# Editing a nanobody against a phage head decoration protein

The target is a protein from Bacillota annotated as bacteriophage lambda head decoration protein D, possibly a single domain of it.

Target sequence: MFLKKKQTYQNDPSFISSYHSISRTRTATQDMGKEIGGKIILKAGSVYPANDETAEGIVVNDVDLTNGGYPVAVLVEGYVYEDRLPEEVTPEAKAVLKEIKFEAYNHGGE

The binder is a 123-residue nanobody, numbered sequentially along its chain rather than by an antibody scheme.

Starting design: QVQLVESGGGLVQAGGSLRLSCAASGAIHKINMMTWFRQAPGKEREFVAAVEVEDGDTTYLPSVKGRFTISRDNAKNTVYLQMSSLKPEDTAVYYCGGMNFIFGRGFKVEDYWGQGTQVTVSS

Every structure and binding effect described here is a computed prediction, not a measurement.

In the starting design, the end of the binder's CDR3 runs alongside the target's N-terminal strand. Binder F107, V109, D111 and the adjoining framework residue W113 form backbone hydrogen bonds with target Q10, T8, K6 and K4, respectively. Earlier in CDR3, M99, F101 and F103 lie against a sheet surface that includes target S23, T25 and P71 to A73. CDR1 and CDR2 cover target R24 to T27, where binder E54 and D55 form salt bridges with R24 and R26. The framework also takes part, with F37 against target Y70 and R45 and Y95 against target F2. Each variant below is made from the running best and compared with it.

1. M33D is evaluated for its effect on binding, and the predicted call is unfavorable. In CDR1, M33 rests against target T25, R26, T27 and P71. With aspartate, the binder cannot be placed with confidence, so the new contacts are unknown. Target R26 might seem to invite an acid, but the likelier consequence is that a short, charged group replaces a flexible nonpolar one in a spot sheltered from water. M33 stays.

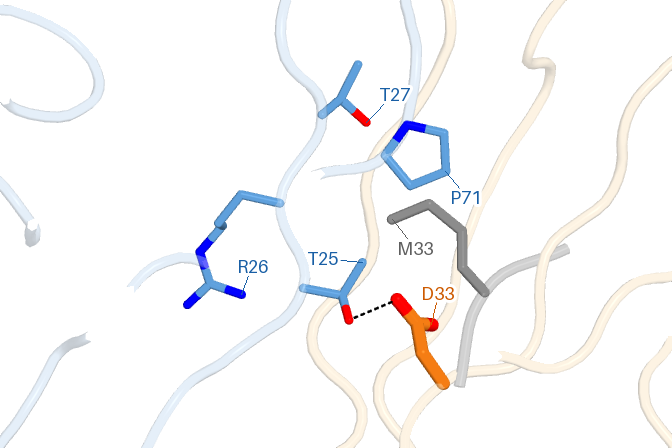
M33D is shown with target T25, R26, T27 and P71, with the old side chain in gray, the new one in orange and target residues in blue. Each close-up shows one of several predicted models, with close polar atoms joined by dashes; only those that persist from model to model count as bonds in the text.

2. The predicted effect of N32T on binding is neutral. This CDR1 residue hydrogen-bonds to target T25 as asparagine and does so again as threonine. Both side chains are small and polar, and the preserved bond probably explains why they serve about equally well. The starting design remains the running best.

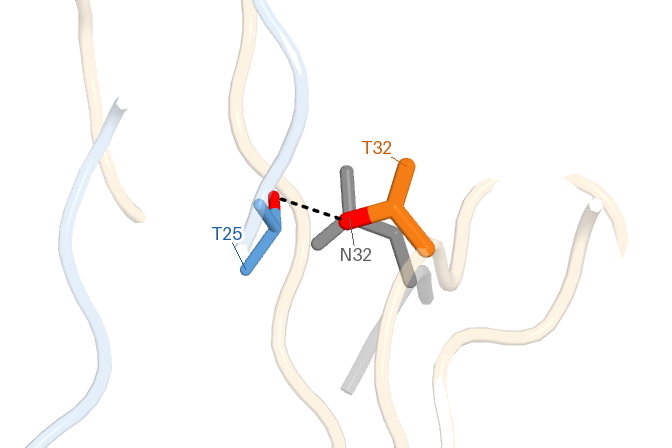
N32T is shown beside target T25.

3. Once F101I is made, the binder is expected to grip the target more loosely than the running best does. The ring of F101, in CDR3, spans target T25, P71, V72 and A73. The isoleucine variant has no reliable modeled position on the target. Isoleucine is hydrophobic too, but it is smaller and branches close to the backbone, so it plausibly cannot cover this patch as a flat ring does. The edit is dropped.

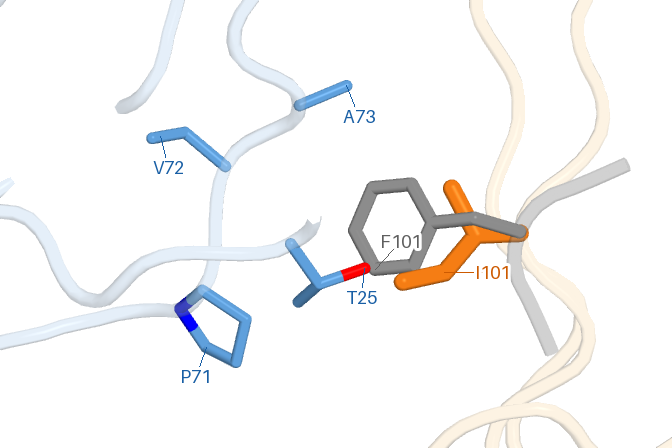
F101I is shown with target T25, P71, V72 and A73.

4. When F103W is modeled, the complex is destabilized. F103, also in CDR3, sits against target S23 and A73, and with tryptophan the docking becomes uncertain. Small neighbors do not guarantee spare room, and the larger double ring may not fit between the loop and the target's sheet. F103 is retained.

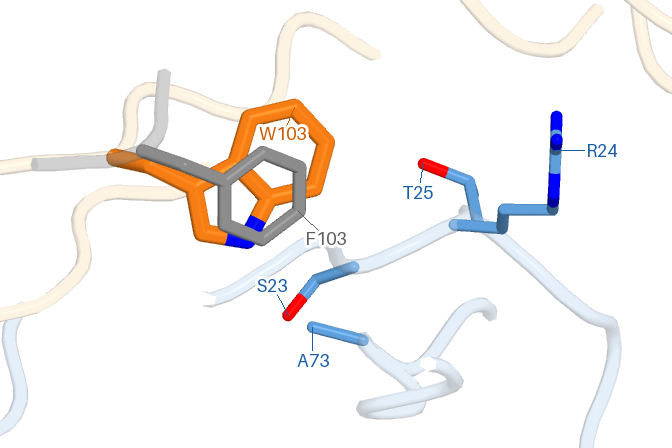
F103W is shown with target S23, R24, T25 and A73.

5. Variant G104P/F107L is predicted to behave as a compromised binder. In CDR3, G104 only grazes target D12, while F107 pairs its backbone with target Q10 and leans on Q10 and N61. No dependable arrangement emerges for the variant. Proline restricts the backbone and removes an amide hydrogen, which could disturb a turn built around glycine, while leucine changes the shape at 107. Their effects cannot be separated here, and neither is kept.

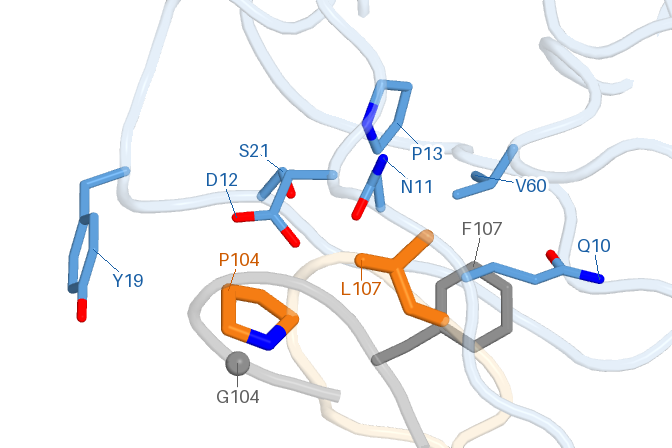
G104P/F107L is shown with target Q10, N11, D12, P13, Y19, S21 and V60.

6. The predicted grip of the F103I/Y112L variant loosens. Both edits remove CDR3 rings, one lying against target S23 and A73 and the other against target K5. The modeled placement is again doubtful. Isoleucine's early branch may sit awkwardly at 103, or leucine may cover the lysine's hydrocarbon stem less well than tyrosine does. Either could be responsible, and both are discarded.

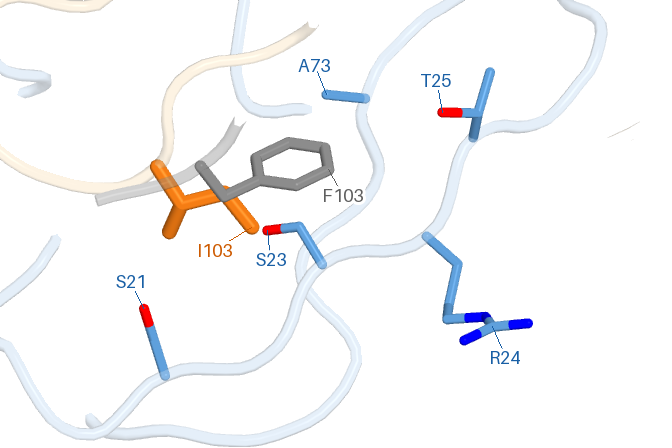
F103I is shown with target S21, S23, R24, T25 and A73.

7. For T59S, the computed call is neutral. This CDR2 position touches target T27 both before and after the loss of its methyl group, although binder M33 slips out of contact with T27. The methyl appears to contribute little, and the running best is unchanged.

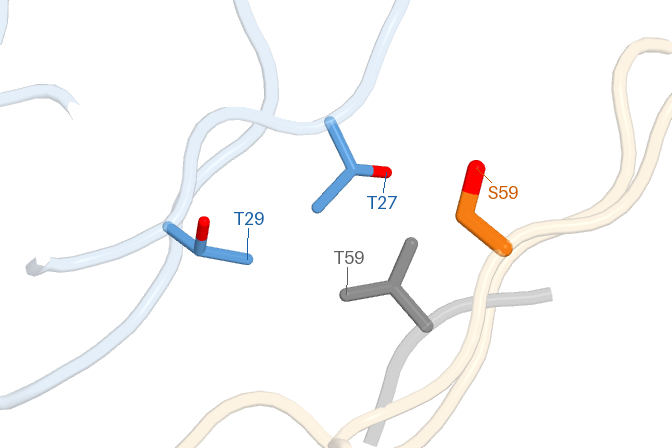
T59S is shown with target T27 and T29.

8. The modeled effect of E52D on binding is neutral. In CDR2, glutamate lies against target T25, whereas the shorter aspartate forms a salt bridge with target R26. Binder D57 also reaches R26, and D111 gains a hydrogen bond to the backbone of target K6. Against that, binder M33 loses target T27 and R105 no longer rests on target Y19. These changes may cancel, and a new salt bridge may be worth little when binder D55 already pairs with that arginine. E52 stays.

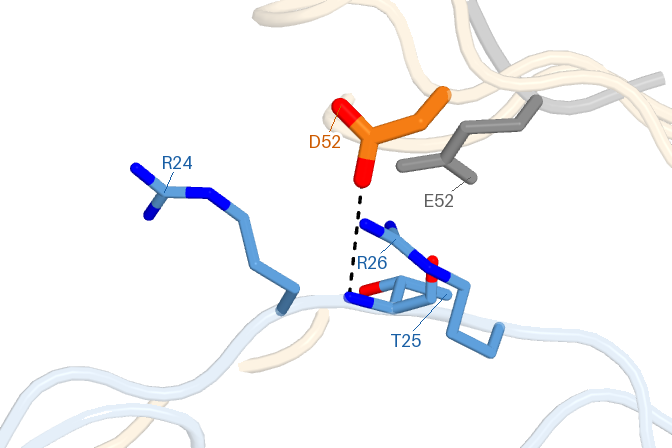
E52D is shown with target R24, T25 and R26.

9. With F107I, the binder is expected to hold the target about as tightly as the running best does. The backbone hydrogen bond to target Q10 survives, and the side-chain contacts shift from target Q10 and N61 to V60 and N61. This suggests that position 107 can do without a ring if a nonpolar group still covers the surface. With no clear gain, the edit is not adopted.

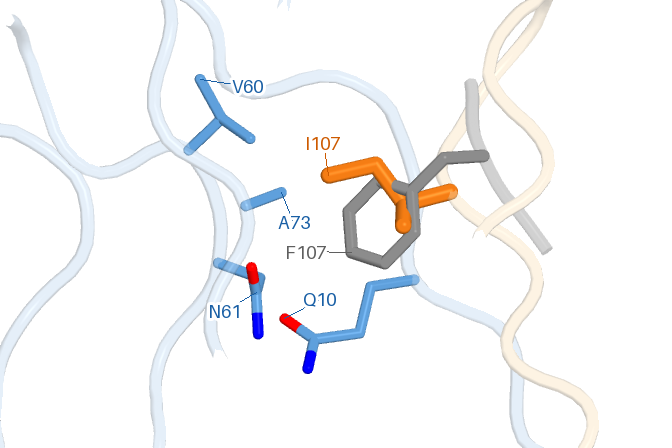
F107I is shown with target Q10, V60, N61 and A73.

10. When M99F is modeled, the complex is strongly stabilized. Near the start of CDR3, methionine touches target P71, while phenylalanine reaches both P71 and Y70. Binder F103 also picks up target R24, and R105 stops resting on target Y19. Aromatic rings fit well against proline and tyrosine, so the gain probably comes from filling this spot with a broader, more rigid side chain. M99F becomes the running best.

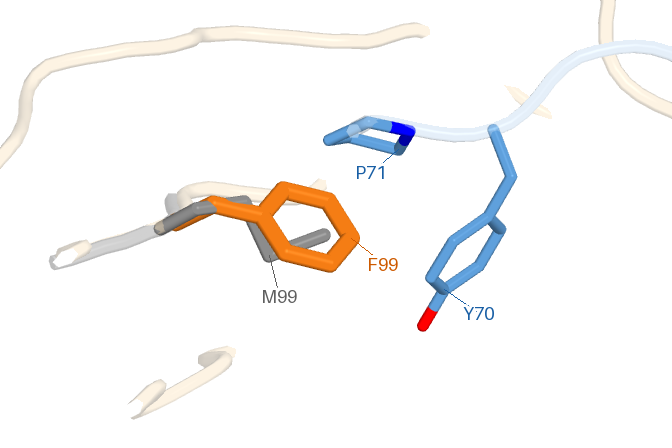
M99F is shown with target Y70 and P71.

11. Variant F101L is predicted to be a weaker binder than the running best. Leucine touches the same target residues as phenylalanine, namely T25, P71, V72 and A73, and binder R105 regains target Y19. The identity of the contacts therefore does not explain the loss. Taken with F101I, the result suggests that the ring's area and flatness matter, since a smaller side chain can reach the same neighbors while covering them less fully. F101 stays.

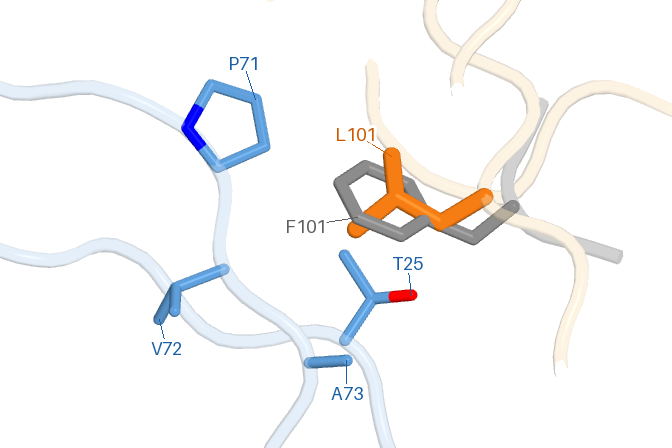
F101L is shown with target T25, P71, V72 and A73.

12. The predicted grip of the A50F variant loosens sharply. In CDR2, the small A50 side chain already touches target T27. With phenylalanine, no trustworthy complex is obtained. A ring probably has nowhere to go where a methyl group is enough to reach the target, and would push the surfaces apart. The edit is dropped.

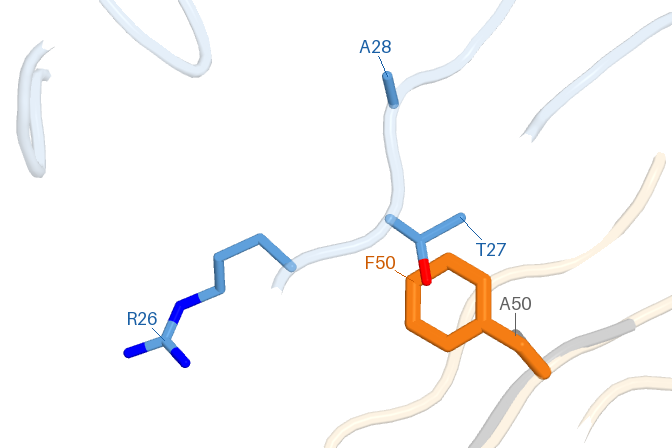
A50F, laid onto the earlier design's pose, is shown with target R26, T27 and A28.

13. For N32T/D111E, the predicted call is favorable. T32 keeps the CDR1 hydrogen bond to target T25. In CDR3, E111 keeps the backbone pairing and side-chain contact with target K6. It also hydrogen-bonds to target Y70, a link that D111 makes in the starting design but lacks in the running best. Binder F107 loses target A73, and E110 loses its hydrogen bond to target Q7. Glutamate's extra reach is a plausible explanation, especially as N32T alone is neutral in the starting design, but D111E is never tested alone, so the gain belongs to the pair. Both are carried forward in the new running best.

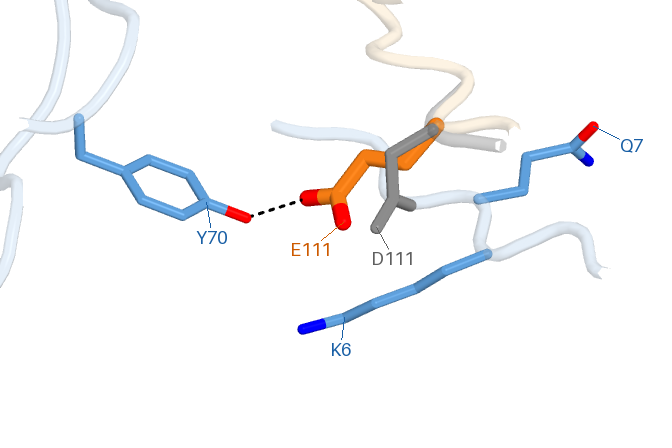
D111E is shown with target K6, Q7 and Y70.

14. The predicted effect of F103L on binding is positive. Leucine leaves target S23 and A73 and settles against target I16 and V60. Binder F107 recovers target A73 and K108 gains target Y9, while Q115 loses target M1. Leucine seems to find a more hydrophobic resting place than phenylalanine does. That fits the poor showing of the bulkier tryptophan, and isoleucine, tried only alongside Y112L, branches differently. F103L joins the running best.

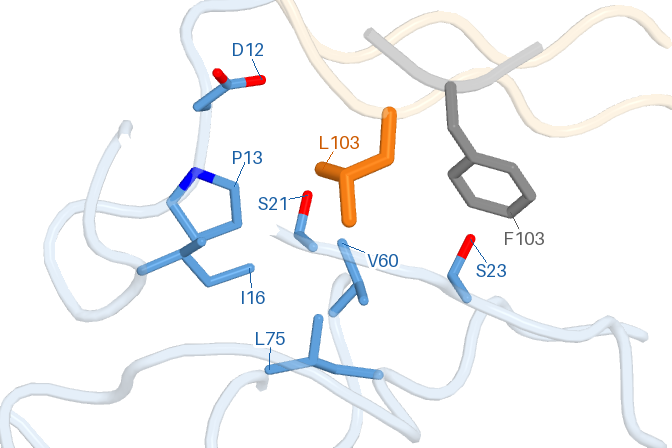
F103L is shown with target D12, P13, I16, S21, S23, V60 and L75.

15. Once E54W/E111Y is made, the binder is expected to grip far more loosely than the running best does. In CDR2, W54 gives up the salt bridge with target R24 and finds no stable contact in its place. In CDR3, Y111 keeps the backbone bond to target K6, but lies against target Y70 without hydrogen-bonding to it. Binder M33, F47 and L103 also lose target T27, G68 and I16, respectively. Replacing both acids with large rings seems to cost polar links and unsettle the wider interface, though each edit's share is unknown. Neither is kept.

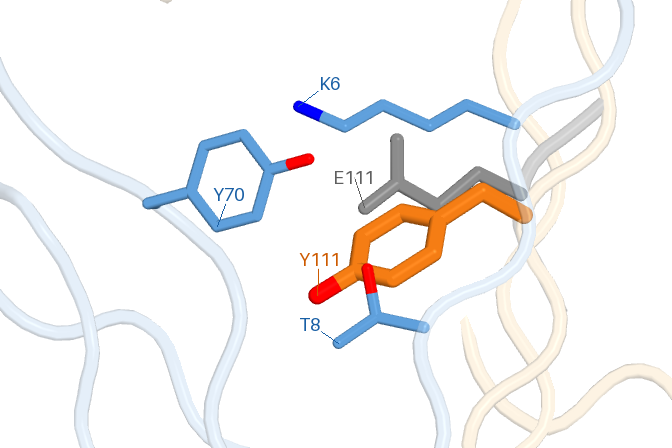
E111Y is shown with target K6, T8 and Y70.

16. When F107H is modeled, the complex is greatly destabilized. In the running best, F107 touches target Q10, V60, N61 and A73. Histidine keeps the backbone bond to Q10 and the contacts with Q10 and N61, but loses the nonpolar V60 and A73, while binder L103 gains target S23. Since isoleucine is tolerated here in the starting design, histidine's polarity is a likelier problem than its smaller size. F107 stays.

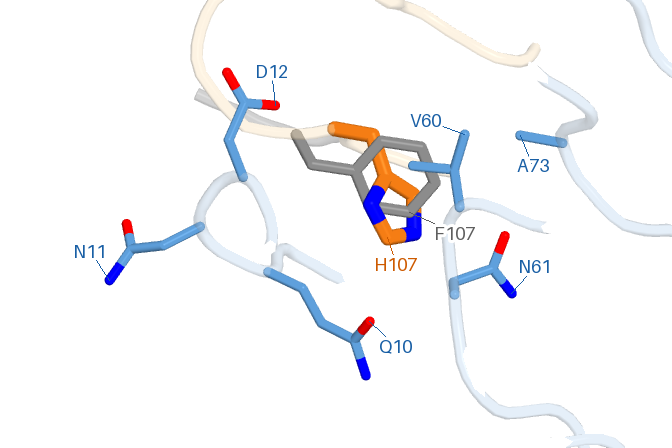
F107H is shown with target Q10, N11, D12, V60, N61 and A73.

The overall best design is N32T/M99F/F103L/D111E. It is predicted to bind far better than the starting design, and its interface is modeled with confidence.

Final design: QVQLVESGGGLVQAGGSLRLSCAASGAIHKITMMTWFRQAPGKEREFVAAVEVEDGDTTYLPSVKGRFTISRDNAKNTVYLQMSSLKPEDTAVYYCGGFNFILGRGFKVEEYWGQGTQVTVSS

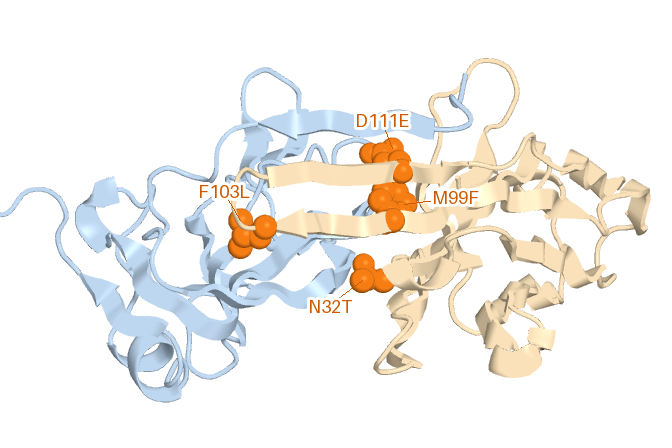
The final complex is shown with the target in pale blue, the binder in pale orange and the side chains that differ from the start as orange spheres.

For this target, the predictions favor a CDR3 that pairs its backbone with the target's K4 to Q10 strand and lays well-fitted nonpolar side chains on the neighboring surface. They favor phenylalanine at binder 99 against target Y70 and P71, and at 101 over target T25 and P71 to A73. Leucine suits 103, facing target I16 and V60. Position 107 needs a nonpolar group, with phenylalanine and isoleucine comparable where tested.

Around that core, the predictions favor methionine at binder 33, a small residue at 50 and a small hydrogen-bonding residue at 32. The best model has acids at 52, 54 and 55 facing target R24 and R26, and glutamate at 111 reaching target Y70, though their individual contributions are not isolated. Conservative swaps at 52 and 59 make little difference. The changes to avoid are aspartate at 33, added bulk at 50 or 103, smaller aliphatic residues at 101, histidine at 107, and the combinations G104P/F107L, F103I/Y112L and E54W/E111Y.